The target was an uncharacterized endonuclease from Escherichia coli, and the binder was a helical miniprotein of 83 residues.

Target sequence: DIHGRVVRVLDGDTIEVMDSRKAVRIRLVNIDAPEKKQDYGRWSTDMMKSLVAGKTVTVTYFQRDRYGRILGQVYAPDGMNVNQFMVRAGAAWVYEQYNTDPVLPVLQNEARQQKRGLWSDADPVPPWIWRHRK

Starting binder: SKLKKELLEVRLFIADSFFLIDKEIKKLKSPEKRKKFNKKAKKLMGFFIKEGSKVETGTKSAKEVIKTIREKRKKFIDEIRKQ

Computed backbone of the complex, before any changes:
Amino acid sequence: DIHGRVVRVLDGDTIEVMDSRKAVRIRLVNIDAPEKKQDYGRWSTDMMKSLVAGKTVTVTYFQRDRYGRILGQVYAPDGMNVNQFMVRAGAAWVYEQYNTDPVLPVLQNEARQQKRGLWSDADPVPPWIWRHRK
Amino acid sequence: SKLKKELLEVRLFIADSFFLIDKEIKKLKSPEKRKKFNKKAKKLMGFFIKEGSKVETGTKSAKEVIKTIREKRKKFIDEIRKQ
């Protein structure tokens, strides 16, 4: 596991954590946050900042992506699963096709039913669709 | 645990509160007013996070924190809507 201080929040699903003397980029596994210029992207980023910025987090992982990012679960100092919170708050989507956390679809449905965050929109656009705006 | 539930409740309320504030700021047509209120909203975010931490230390209940945040959110949104 990585135990380190968050030194940067890039967006709602990507942070940088100090691991020893080197900043490591963490991609929150199983979720996809709205892009910064997409509707709700700034708000999603701000929610991640509110949970982790400047704090020591625990990252559990088992792989890196092709760009060297760690694909991980992020835990706040009090033990809260940040990946799950982002979905529960309507601040990120579940990657259902590749998802390995069976709690996430339940939390997404809760967020949808409560019309939280991005689910307050009648037709929210997934980030993976938005990125391919063609 | 009761503490974990209270922290979750407060954090969800804070997230929802900023969602509402962000939406109200985006309705402003003036870029200068949007910039002004975004700056104020950053300070308010700091206040909400600090208020929420009182649940962790046991200084306040979730209900007390939510009440304070709700009142401050209402005043801020009312100010935005007067623009």

The site comprised target residues R42, W43, D46, M47, S50, F85, R88, A89, L118 and S120 in helices, and D39, Y40, D78, M80, R116 and G117 in loops. Binder helix 1 initially faced it with L7, L8, R11, L12, A15, F18 and F19, and helix 2 with M45, I49 and E56. All structures and outcomes here were computed, with no affinity measurements behind them. Mutations refer to the binder, and each variant was compared with its parent, the best design up to that point.

Per the model, L8Y, L12E and F19W severely impaired recognition of the target. In the parent, both leucines lay against target F85 and R88, with L12 also reaching A89 and R116, while F19 met Y40, W43, G117 and S120. The variant could not be placed reliably, perhaps because larger rings and a carboxylate disturbed both hydrophobic patches.

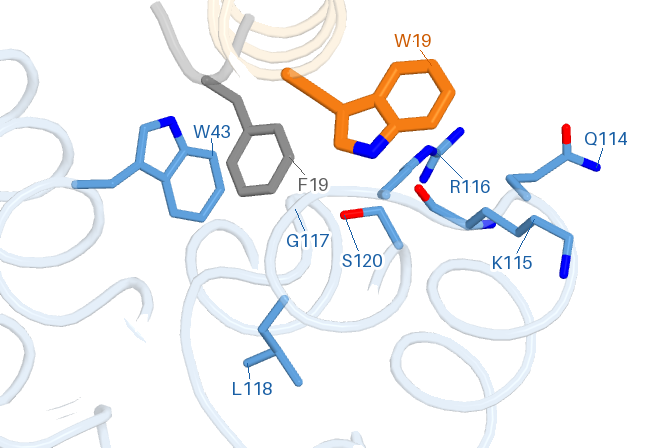
F19W near target W43, G117 and S120, with the old side chain gray, the new one orange and target residues blue. Throughout, dashed lines are the polar contacts of just the one model drawn; some don't hold up in repeat predictions, and the text doesn't count them.

With R11H, L12D and N38Y introduced, predicted affinity fell sharply. R11 had formed a salt bridge with target D78 and rested against L51, M80 and F85, whereas N38 only grazed target R42. No dependable binding mode emerged. Histidine, shorter and mostly neutral, would be unlikely to preserve the bridge, and aspartate offers little of leucine's nonpolar surface.

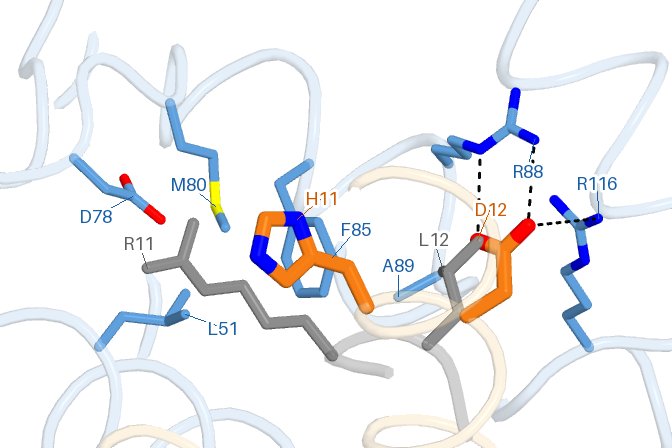
R11H and L12D near target D78, F85, R88 and R116.

The predicted binding outlook for F19Y with E56K was strongly negative. Y19 kept the phenylalanine's contacts and added hydrogen bonds to target Y40 and S120. At position 56, an unfavorable approach to target D78 gave way to no lasting contact. Both changes looked benign, so the contacts did not explain the loss.

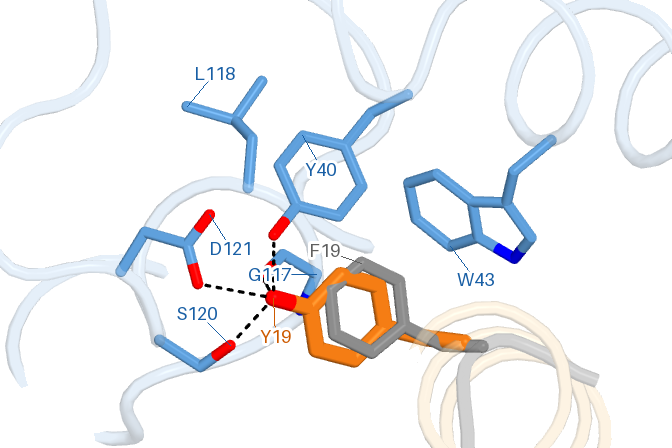
F19Y near target Y40, W43 and S120.

L12M and M45E in the binding region disfavored modelled binding. M12 retained all of leucine's partners. M45 had rested on target D46 and S50, but E45 brought a negative charge close to D46, and binder K42 now approached target R42. Repulsion was a plausible cause, although the mutations were not separated.

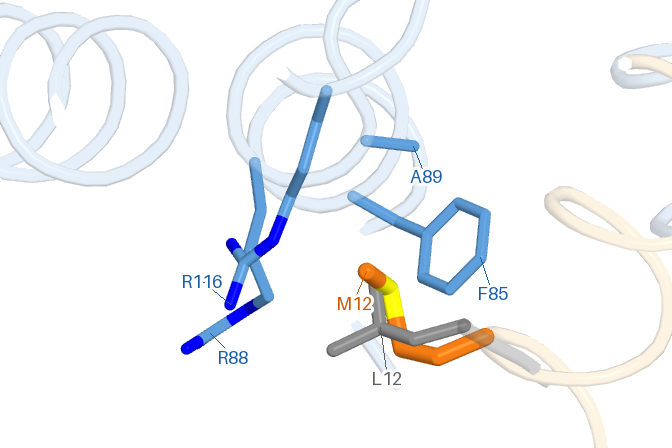
L12M near target F85, R88, A89 and R116.

The binder bearing L8F and L12F was predicted to underperform the parent by a wide margin, and its position on the target was uncertain. Both side chains remained hydrophobic, suggesting that shape also mattered around target F85 and R88, where rigid rings may fit less well than leucines.

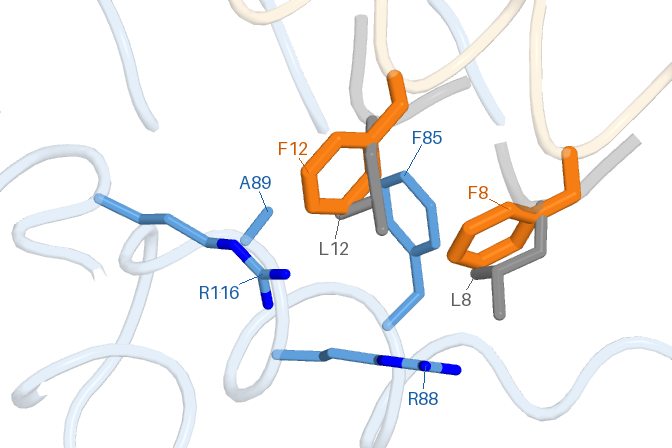
L8F and L12F near target F85 and R88.

When R11N, A15I and N38E were put into the binder, computed affinity dropped steeply and no reliable complex formed. A15 had sat against target M47, its backbone hydrogen-bonded to W43, so isoleucine may have crowded a close approach. Asparagine also lacked the charge to pair with target D78.

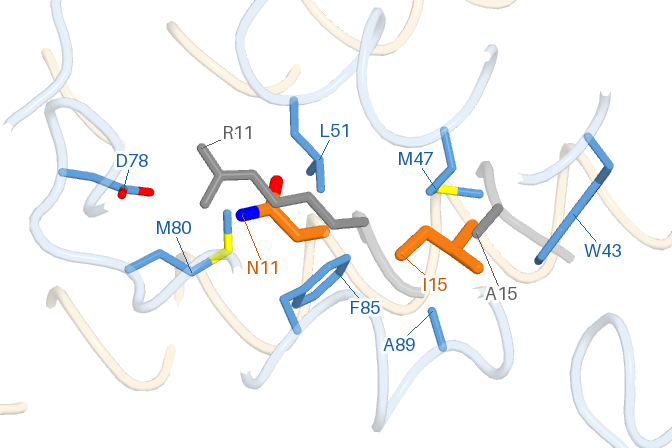
A15I and R11N near target W43, M47 and D78.

Per the model, L8N, R11Y and L12D greatly weakened recognition, leaving the binding mode unresolved. The variant exchanged both leucines over target F85 for short polar residues and removed the charge facing D78, probably sacrificing too much at one end of the interface.

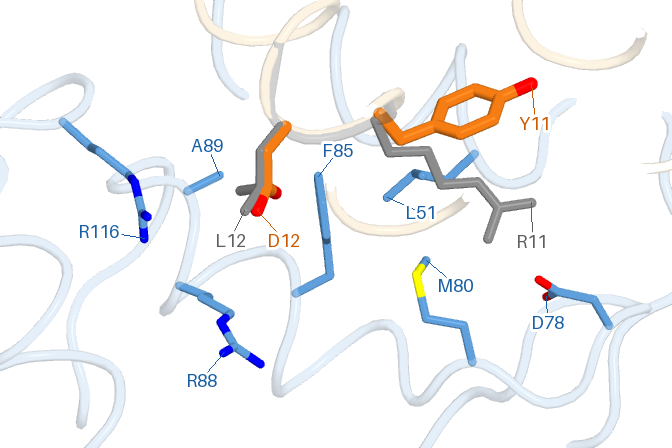
R11Y and L12D laid onto the parent's pose, near target D78, F85 and R116.

With F18Y and D22M introduced, predicted affinity rose. F18 had touched target M47, whereas Y18 lay against W43 and D46 and hydrogen-bonded to D46. D22 had lacked a stable partner, but M22 reached target R42 and W43, and binder K26 gained a salt bridge to target D39. The hydroxyl and the longer nonpolar chain may both have helped extend the interface. This variant became the parent.

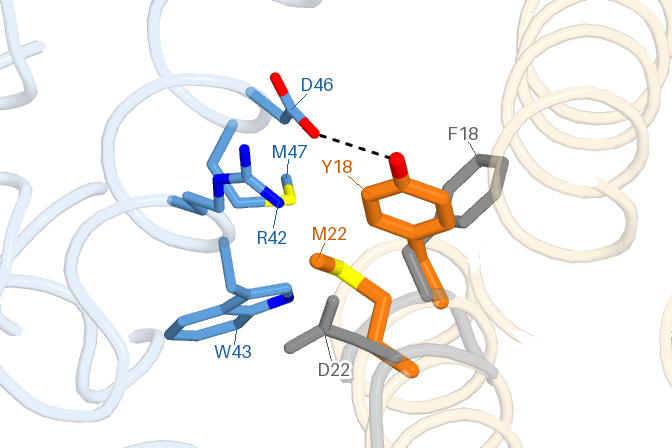
F18Y and D22M near target R42, W43, D46 and M47.

The computed outlook for R11K with L12N was very poor, with no trustworthy placement of the binder. Lysine preserved the positive charge but not the guanidinium group that had paired with target D78. Asparagine introduced a polar amide where leucine had covered target F85 and A89. Either could have contributed.

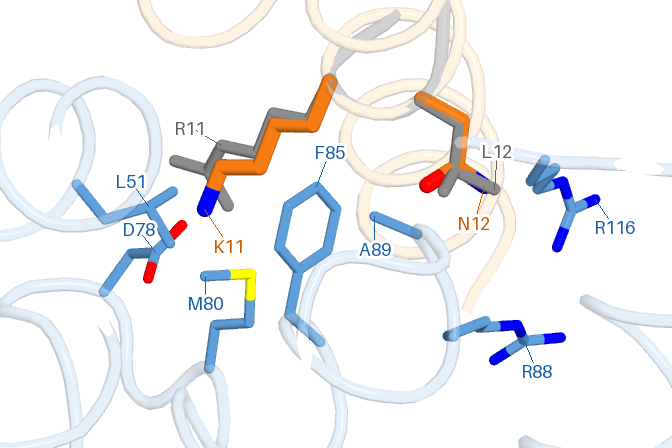
R11K and L12N laid onto the parent's pose, near target D78, F85 and A89.

L8Q, L12F and K23S strongly disfavored predicted binding, and the complex was poorly defined. Because K23 had only brushed target S120, the likelier cause was replacement of the leucine pair against target F85 and R88.

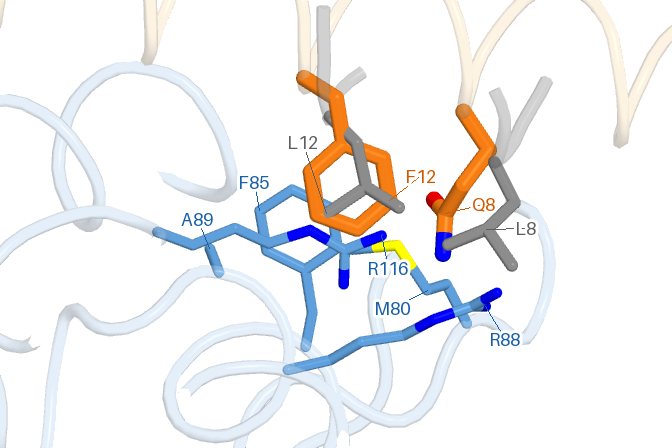
L8Q and L12F near target F85, R88 and A89.

The binder bearing L12I, A15V and I49H fell far below the parent in the model. I12 lost target A89, while V15 contacted W43, A89 and R116 without alanine's backbone hydrogen bond. H49 added target M47 to the existing S50 contact. Elsewhere, binder D16 paired with target R116, but L8 lost R88, Y18 lost D46, and R11 approached the like-charged target K55. The β-branched residues may have shifted helix 1.

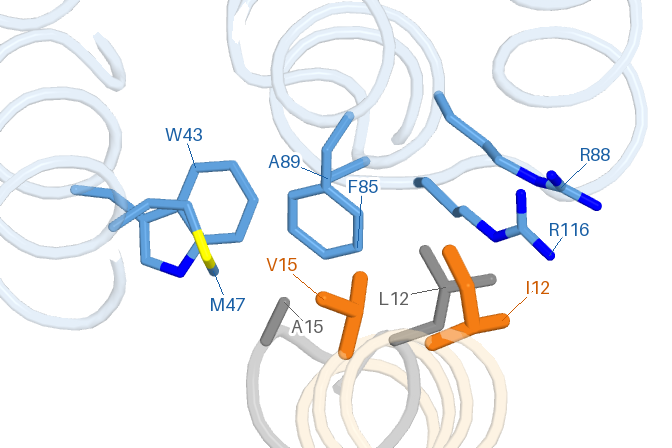
L12I and A15V near target W43, F85, A89 and R116.

When L12A, Y18F and F19H were introduced, modelled affinity declined greatly and no clear binding mode remained. These mutations shortened the side chain facing target F85, removed the hydroxyl bonded to D46, and placed a smaller, polar ring beside Y40 and W43. Their individual costs could not be distinguished.

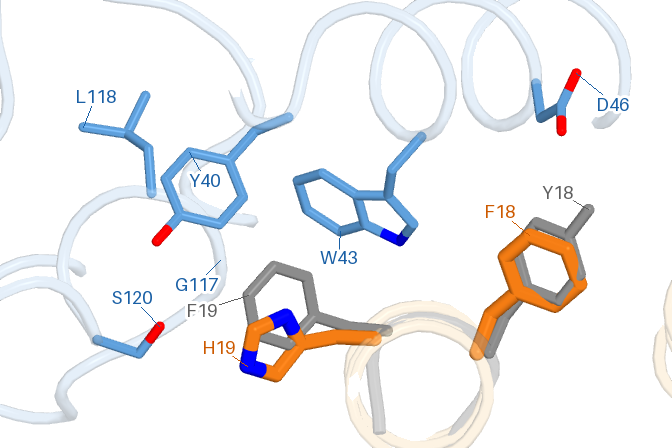
F19H and Y18F laid onto the parent's pose, near target Y40, W43 and D46.

Per the model, N38Y, M45L and I49V enhanced recognition. N38 had made no persistent contact, whereas Y38 lay against target R42 and hydrogen-bonded to D46. M45 had touched only target M47 in this parent, but L45 covered D46, M47 and S50, while the smaller V49 retained just a marginal contact with S50. Helix 2 thus appeared better seated around target D46, and all three mutations were carried forward.

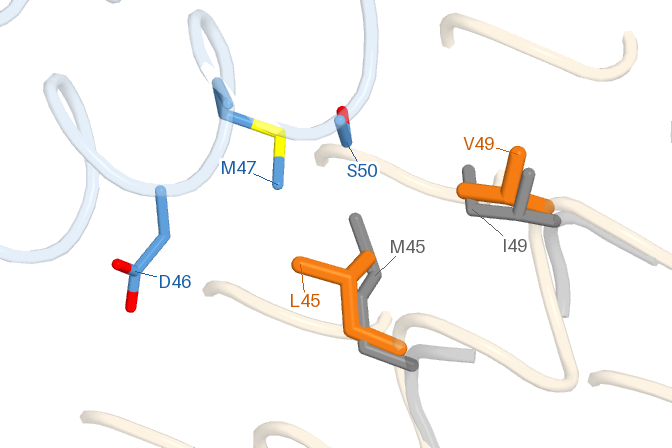
M45L and I49V near target D46, M47 and S50.

With R11Q, M22Q and Y38R introduced, predicted affinity fell. Q11 stayed against target M80 and F85 but lost the D78 salt bridge, and Q22 gave up methionine's contact with target R42. R38 still touched R42, now charge against like charge, and lacked the hydrogen bond to D46. Each change could have contributed.

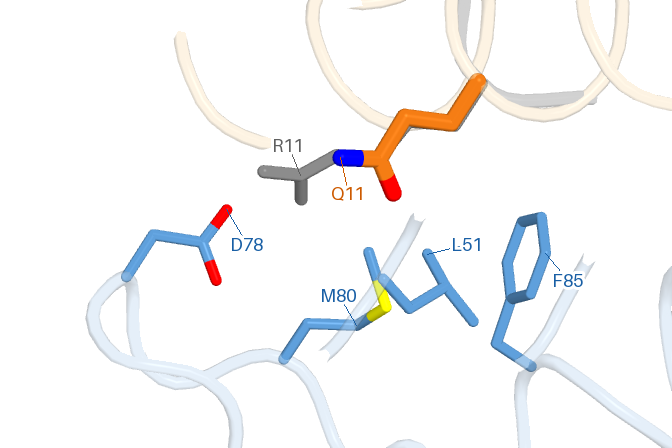
R11Q near target D78, M80 and F85.

The predicted outlook for L8W, L12Y and Y18R was markedly unfavorable, and the binder had no well-defined position. Large aromatics may have overfilled the space beside target F85, while arginine removed the ring that had lain across target W43, D46 and M47.

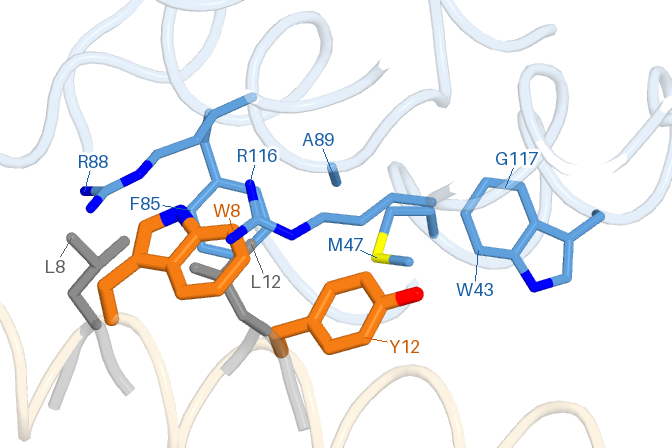
L8W and L12Y near target F85, R88 and R116.

Y18R and Y38K heavily disfavored computed binding, again without a reliable complex. Both tyrosines had hydrogen-bonded to target D46. Cations might seem good partners for that aspartate, but they removed aromatic packing and added positive charge near target R42, which may have outweighed any attraction.

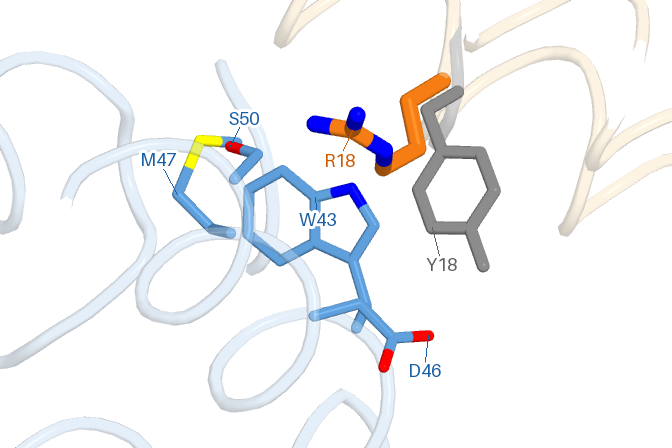
Y18R near target W43, D46 and M47.

The binder bearing F19I and Y38L was predicted to underperform the parent. I19 kept target Y40, W43 and G117 but lost S120, as did nothing to restore the original fit when binder K23 engaged Y40 and S120. L38 scarcely reached target R42 and could not hydrogen-bond to D46, and binder L45 lost target S50. Aliphatic side chains seemed incomplete substitutes for these rings.

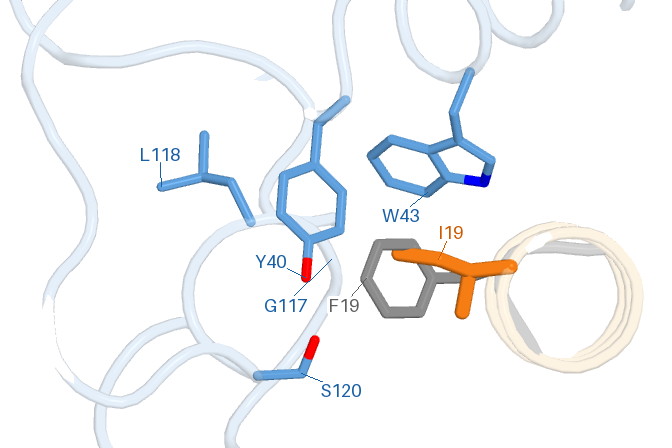
F19I near target Y40, W43, G117 and S120.

When A15E and K42R were put into the binder, predicted affinity fell substantially. E15 reached target M47 and F85 and hydrogen-bonded to S50, but lost the backbone bond to W43. Binder residue 42, formerly just grazing target D46, now rested on it and approached the like-charged target R42. Binder R11 gained target L51, but Y18 and L45 lost M47 and Y38 lost its D46 bond, suggesting that the new contacts displaced better ones.

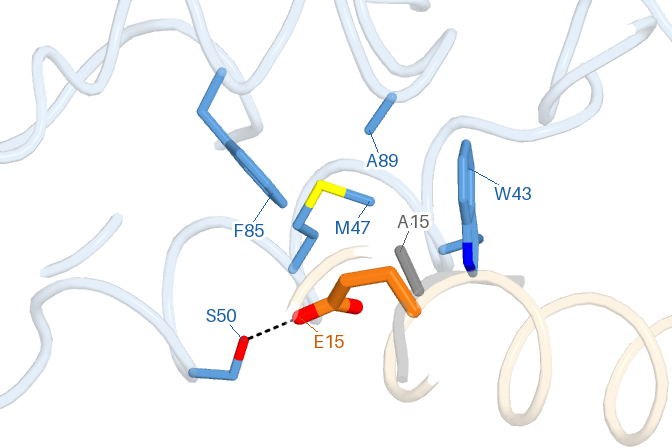
A15E near target W43, M47, S50 and F85.

Per the model, R11Y and L12D impaired recognition. Y11 exchanged the salt bridge to target D78 for a hydrogen bond and contacted L51, M80 and F85. D12 formed salt bridges with target R88 and R116 but abandoned F85 and A89. Binder A15 gained target M47 but lost its W43 bond, while Y18 and L45 lost M47. The new ion pairs apparently did not compensate for the lost packing.

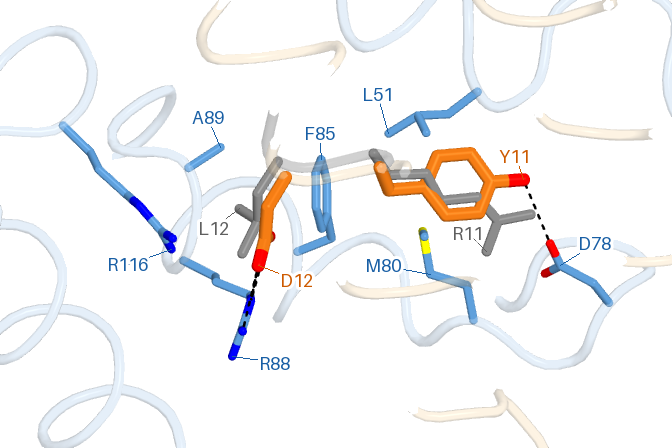
R11Y and L12D near target D78, F85, R88 and R116.

The best design carried F18Y, D22M, N38Y, M45L and I49V. It was predicted to improve on the starting binder, with a confidently modelled interface.

Final binder: SKLKKELLEVRLFIADSYFLIMKEIKKLKSPEKRKKFYKKAKKLLGFFVKEGSKVETGTKSAKEVIKTIREKRKKFIDEIRKQ

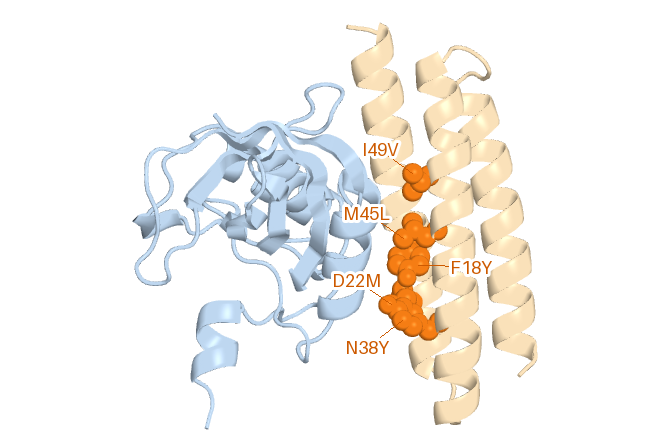
The final complex, with the target pale blue, the binder pale orange and side chains differing from the start as orange spheres.

Overall, the predictions favored leucines at binder positions 8 and 12 against target F85 and R88, arginine at 11 to pair with D78, a small alanine at 15 beside W43, and phenylalanine at 19 against Y40 and W43. They also favored tyrosines at 18 and 38 hydrogen-bonded to target D46, methionine at 22 against R42, lysine at 26 facing D39, and leucine at 45 over D46, M47 and S50. They disfavored variants with aromatic or polar replacements for the leucine pair, added bulk at 15, cations near target R42 or a carboxylate near D46. Because mutations were always combined, these preferences remained inferences, but extending the interface around an intact helix 1 core fared better in the model than rebuilding that core.